The target is a phage envelope protein: MFTLQQIDELHARLGKAKTLALYVRSLHAIGVEHYESYVADGHSEYFGKDGYTIVSPPVHNPLVIADVSQPESFLQHLRRHELGETGYMDMSRGLAESGIEKWSVDAVGMTMTFYDMAGNAMLVNEIS

The starting nanobody, numbered sequentially along its chain: QVQLVETGGGLVQPGGSLRLSCAASGFTFSDYIMGWARQVPGKGLEWVSYILPTGNTFYQDSVKGRFTISRDNAKSTVYLQMNSLKPEDTAVYYCATKDDGRGGLGTDDSWGQGTQVTVSS

Predicted starting complex, target first:
Amino acid sequence: MFTLQQIDELHARLGKAKTLALYVRSLHAIGVEHYESYVADGHSEYFGKDGYTIVSPPVHNPLVIADVSQPESFLQHLRRHELGETGYMDMSRGLAESGIEKWSVDAVGMTMTFYDMAGNAMLVNEIS
Amino acid sequence: QVQLVETGGGLVQPGGSLRLSCAASGFTFSDYIMGWARQVPGKGLEWVSYILPTGNTFYQDSVKGRFTISRDNAKSTVYLQMNSLKPEDTAVYYCATKDDGRGGLGTDDSWGQGTQVTVSS
């Protein structure tokens, strides 16, 4: 049964965009099957077998998520972050302004999906 | 460009105190988790303490009750008050940022140059 301390230790080493695949594989190795990360305050919810769930505390002050999603703006902010042009908080502010609520990571299937406030899947990426 | 400059290290006897300061520039300080890590001779780098933008703090067990982290967002400065120092606290202490939300899309941590703390009789 995984703990928030174990997750925090993994995230401290591997929680960077450039090491995402190794981070997700390491989470799976301790029993995490998927997790969701929320743009508004940076908290995450982790799901394991038999309905086991852990919720992290918030990590930053709340951002307002726009009611209407803007797909082109979202993709631009995410792309800039992937290219190393922006930091996590600049990306998060951009995603919030573009109407993105959260991203969901499937640690079994190795995919990442971004959702708007209405639950629409705005992008599905393979984690490699 | 992110810059982190540590001050306040030095030589101190066991039981003594030191206060480390870290002046930060080049980013929106109030948005970031700030922390202190140390490089103990013969060991790897280990995190000592963090302070969140919300003010919440975290400490490794070996320093809990002896060390206090704090931040002044108006001055973009993070502090580590180290009391009841022990020889095993001897290390180079680094100020650092953490720019992430636990979601795996964090940026690289930024690190200062370090300040030596030596606890010796």

All structures and binding outcomes here are computed, not measured.

Is this binder improved by G104L with L105F? It appears not; predicted binding worsens greatly. In the starting CDR3, the G104 backbone hydrogen-bonds to target H11, while L105 sits among target A17, Y88, M91, W103, M112 and F114. The variant has no reliable pose, and either enlargement could be responsible. The starting design remains the current lead.

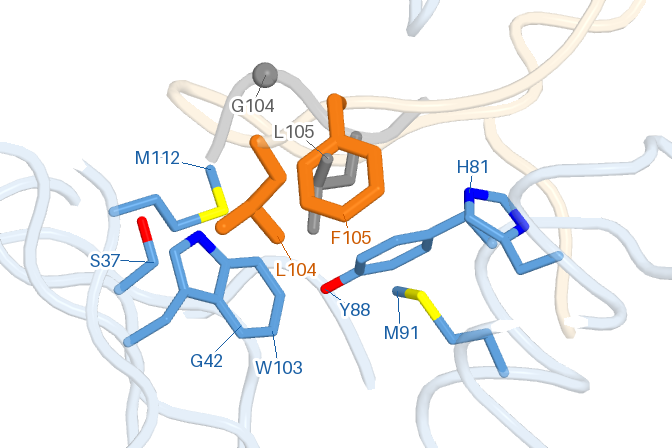
G104L and L105F near target H81, Y88 and W103, with old side chains gray, new ones orange and target residues blue. These views use one predicted model apiece and draw its polar contacts as dashes; the text counts only contacts that most of the models share.

Would the P53N, R102Q, G104K variant bind better or worse than the current lead? Much worse, by prediction. P53 in CDR2 originally rests against target V59 and H60, and R102 in CDR3 forms a salt bridge with target D8. No dependable pose emerges; losing those contacts or crowding position 104 could explain this.

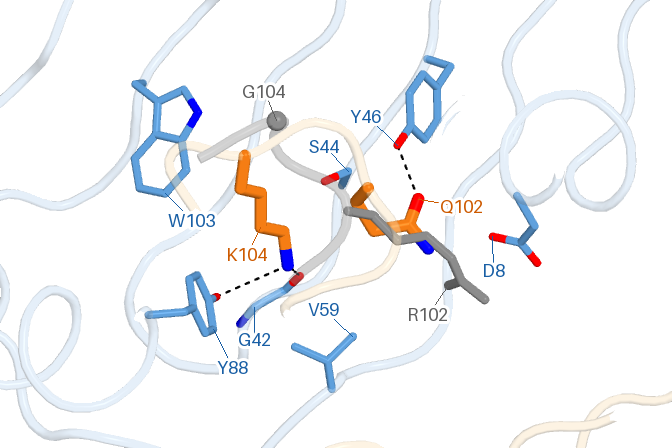
R102Q and G104K near target D8, Y46 and W103.

Is the interaction likely to be reinforced by D31Y, G101I and R102F? No, it is likely left as is, and the replacements are dropped. In CDR1, Y31 trades a salt bridge with target R93 for packing and a hydrogen bond. In CDR3, I101 meets target V59, while F102 gives up the salt bridge to target D8 and lies against Y46, S56 and V59. New packing may offset the lost charge pairs.

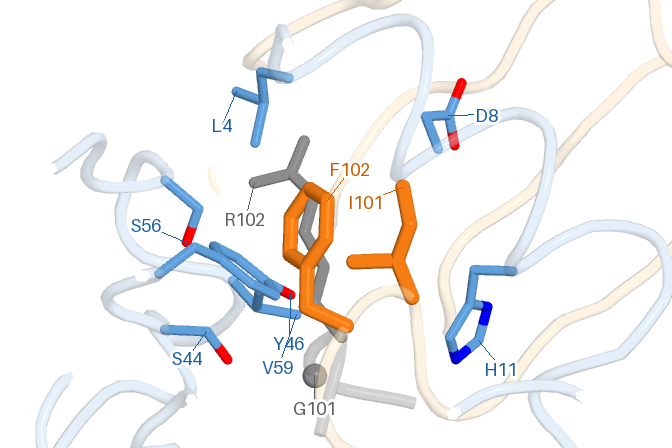
G101I and R102F near target D8, Y46 and V59.

What is the expected outcome of L52I? Binding is likely comparable to the current lead, which stays unchanged. Either isomer at this CDR2 position touches target V59, so moving the side-chain branch seems to matter little in this pose.

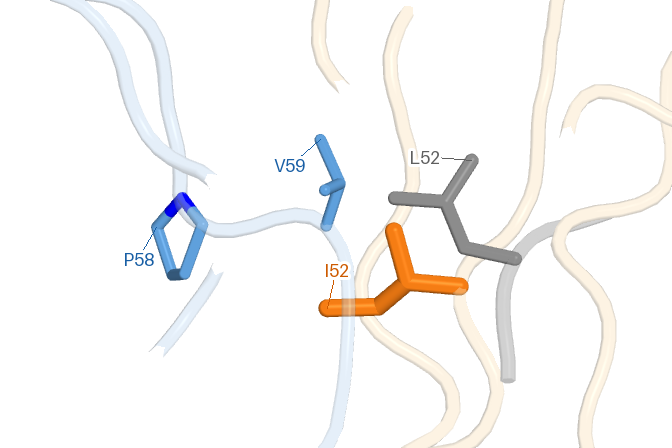
L52I beside target P58 and V59.

How does the D100E variant fare? About equally in the prediction, so it is not kept. D100 in CDR3 leans on target H11, whereas the longer glutamate only grazes H11 and Y88. The aspartate's packing therefore seems dispensable.

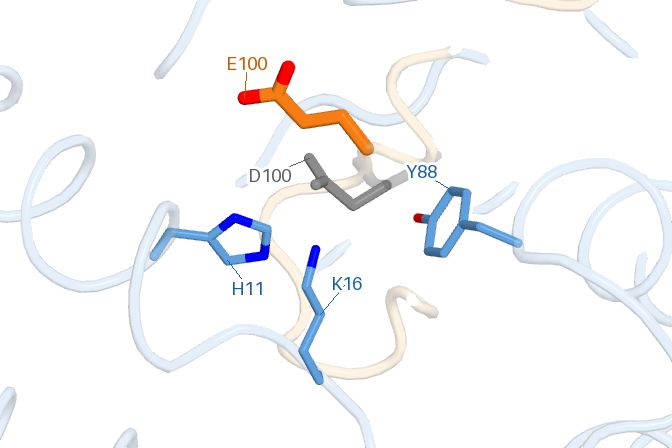
D100E near target H11, K16 and Y88.

What is the verdict on D99M, R102E and G104L? They are predicted to be strongly detrimental. D99 in CDR3 hydrogen-bonds to the backbone of target Y88 and M89, a role methionine fills poorly. R102E reverses the charge facing target D8, and G104L adds bulk where there was no side chain. Any of these might explain why the variant finds no convincing pose.

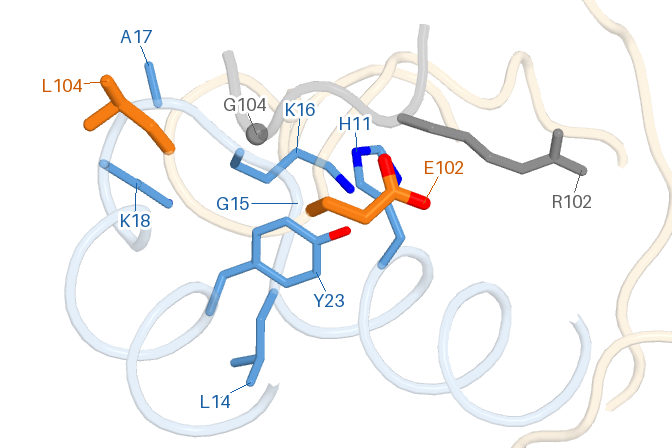
R102E and G104L, laid onto the earlier design's pose, near target H11, K16 and Y23.

Is the binder improved by D99W with G104D? It appears not; modelled binding falls sharply. The lead's hydrogen bonds from D99 to the target backbone and from G104 to target H11 give way to an uncertain pose. Hydrophobic, positive and negative residues at 104 have now all accompanied large losses, suggesting a need for glycine's size or flexibility, though none was tested alone.

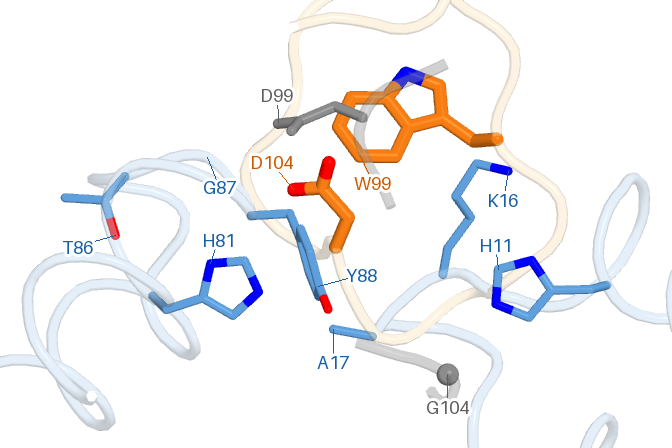
D99W and G104D, laid onto the earlier design's pose, near target H11, G87 and Y88.

Would the K98N, D100N, L105F variant bind better or worse? Better, by prediction, and it becomes the current lead. K98N removes a positive CDR3 charge close to target K16, and neither new asparagine keeps a steady contact. F105 occupies the leucine's hydrophobic pocket, now also packing against target L78 and H81 but no longer A17. The pose shifts, and binder R102 loses its backbone hydrogen bonds to target Y23 and Y46. Reduced repulsion and a fuller pocket are both plausible causes. Since phenylalanine fits here, G104L looks the likelier culprit in the first variant.

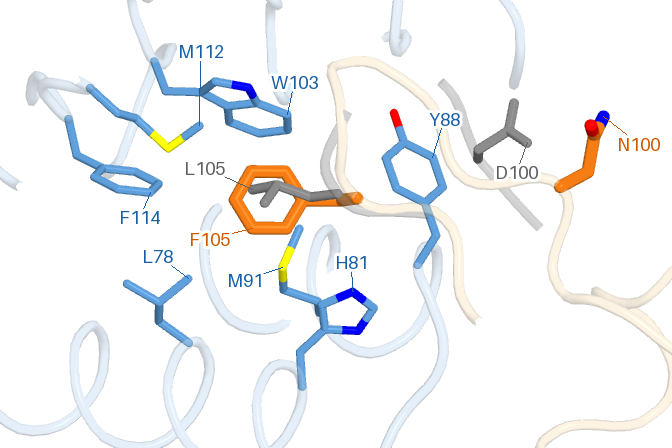
L105F and D100N, with target L78, H81, W103 and F114.

Is the interaction likely to be reinforced by L52I on this new lead? Yes, likely reinforced, and the replacement is carried forward. In the shifted pose L52 has no consistent partner, but I52 reaches target D8. Binder I33 and Y50 also settle against target A12, and Y50 against R13, while binder D31 loses its contacts, including an unfavorable approach to target D90. A previously neutral replacement probably helps because it now faces a different surface.

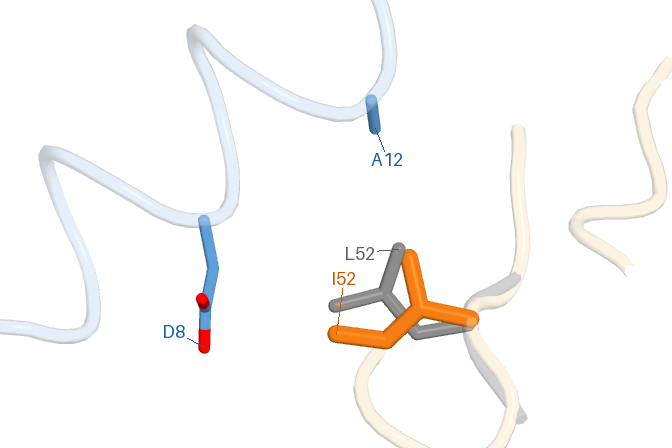
L52I near target D8 and A12, with the old binder laid onto the new pose.

What outcome is expected from I33L with R102P? Binding is likely much improved, making this the current lead. In CDR1, L33 keeps the contact with target A12. P102 surrenders arginine's salt bridge to target D8 and its contacts with H11, but nestles against G42, V59 and Y88. The backbones of binder G103 and G104 gain hydrogen bonds to target H11. Proline may hold the loop in a shape suited to those bonds, although its effect is not separated from that of I33L.

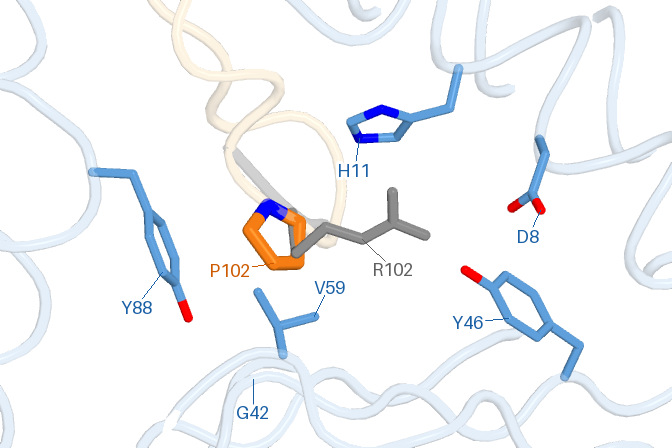
R102P among target H11, G42, V59 and Y88.

How does G101N fare against the current lead? Far worse, according to the model. N101 retains glycine's backbone hydrogen bond to target H11 and adds packing against Y88. However, binder P102 loses target G42, binder G103 loses its bond to H11, and binder T107 leaves target G87. Making room for a side chain appears to disturb the rest of the loop.

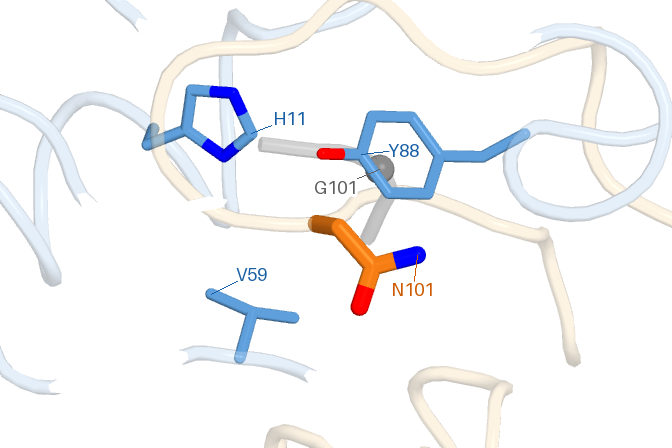
G101N near target H11, V59 and Y88.

What is the verdict on F58K, G101D and T107D? They are computed to be highly detrimental. F58 in CDR2 covers target D8, E9 and A12, whereas lysine offers only a salt bridge to D8. Binder L33, W47 and Y50 also lose contacts on that helix. In CDR3, D101 presses on target Y88, and D107 loses threonine's packing against target G87. The new charge pair seems a poor exchange for so much packing, though no single replacement can be blamed.

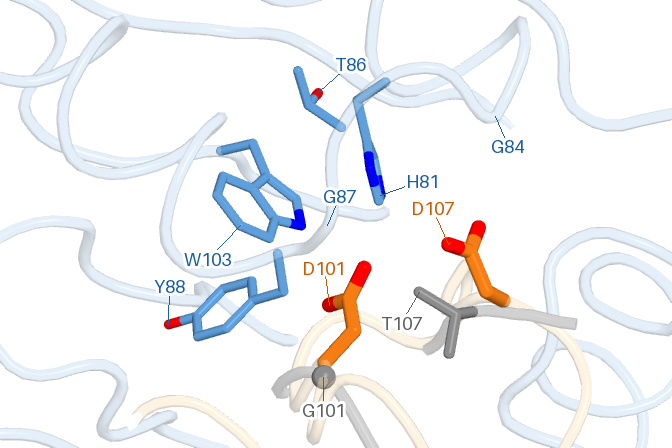
G101D and T107D near target H81, G87 and Y88.

Is the binder improved by F58H, N100R and G104N? It appears not; predicted binding is far weaker. In the lead, F58 lies on the target helix, and both N100 and the G104 backbone hydrogen-bond to target H11. The variant cannot be placed reliably, as with every other replacement of G104, though the more polar H58 or bulky R100 may contribute.

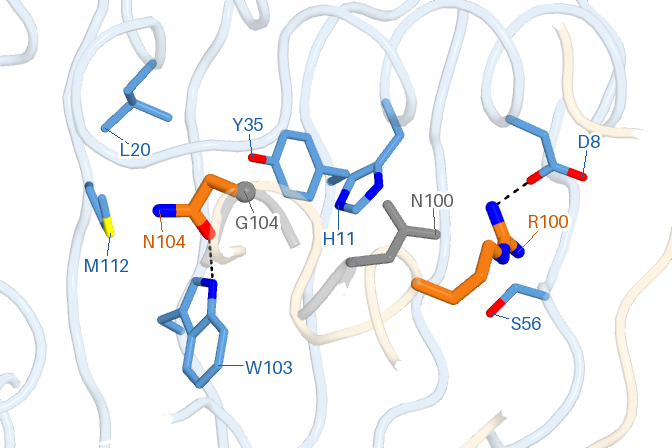
N100R and G104N near target H11, Y35 and W103.

Would the G101Q variant bind better or worse than the current lead? It is expected to bind much worse. Like asparagine, glutamine keeps the backbone bond to target H11 and touches Y88, while binder G103 loses H11 and binder T107 loses target G87. Binder I52 also parts from target D8. This loop arrangement seems to need glycine at 101; isoleucine was tolerated only in the earlier pose, alongside other replacements.

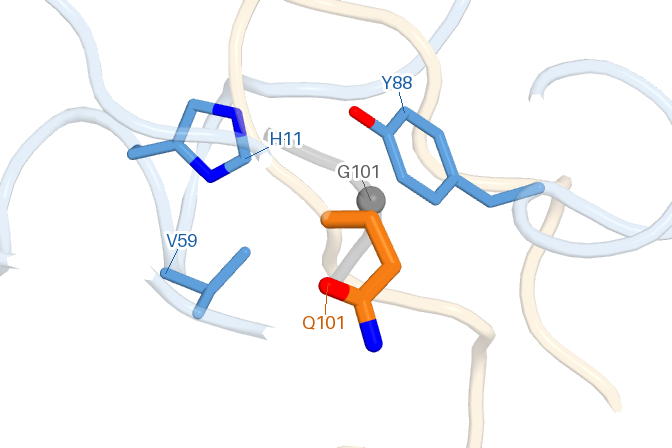
G101Q near target H11, V59 and Y88.

Is the interaction likely to be reinforced by D99V? No, it is likely severely undermined. D99 hydrogen-bonds to the backbone of target Y88, which valine's side chain cannot do, and the variant has no trustworthy pose. Because this replacement stands alone, it points to the aspartate as an anchor, consistent with the variants carrying methionine or tryptophan there.

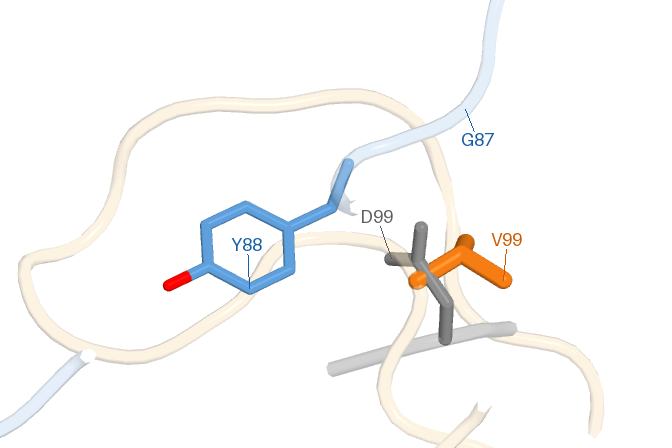
D99V beside target G87 and Y88.

The best design carries I33L, L52I, K98N, D100N, R102P and L105F, and is predicted to bind far better than the start, with a confidently modelled interface: QVQLVETGGGLVQPGGSLRLSCAASGFTFSDYLMGWARQVPGKGLEWVSYIIPTGNTFYQDSVKGRFTISRDNAKSTVYLQMNSLKPEDTAVYYCATNDNGPGGFGTDDSWGQGTQVTVSS

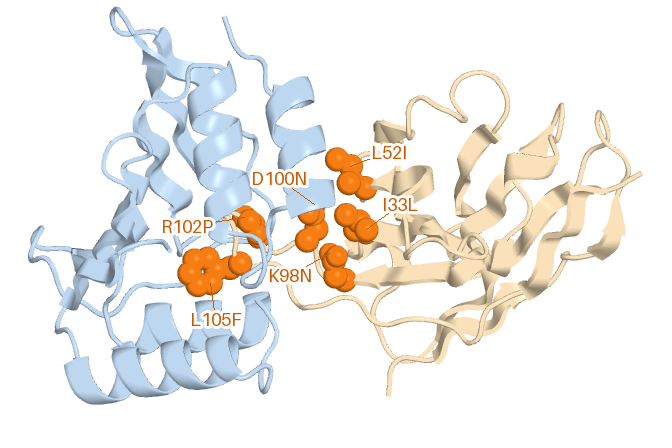
The final complex, with the target pale blue, the binder pale orange and side chains that differ from the start as orange spheres.

Against this target, the predictions favor a CDR3 that lays its backbone against target H11 and fills the pocket lined by L78, M91, W103, M112 and F114. On the binder, that means glycine at 101 and probably 104, with proline at 102 and phenylalanine at 105, although those two improved the design only in combinations. Binder D99 should stay to bond with the target backbone, and a neutral residue at 98 appears to suit target K16, which pairs with binder D109. Hydrophobic and aromatic side chains at binder 33, 47, 50, 52 and 58 cover the target helix from D8 to R13, with isoleucine preferred over leucine at 52 in the final pose. The predictions argue against adding side chains at 101 or 104, making 99 hydrophobic and, less certainly, trading the packing at 58 and 107 for charge.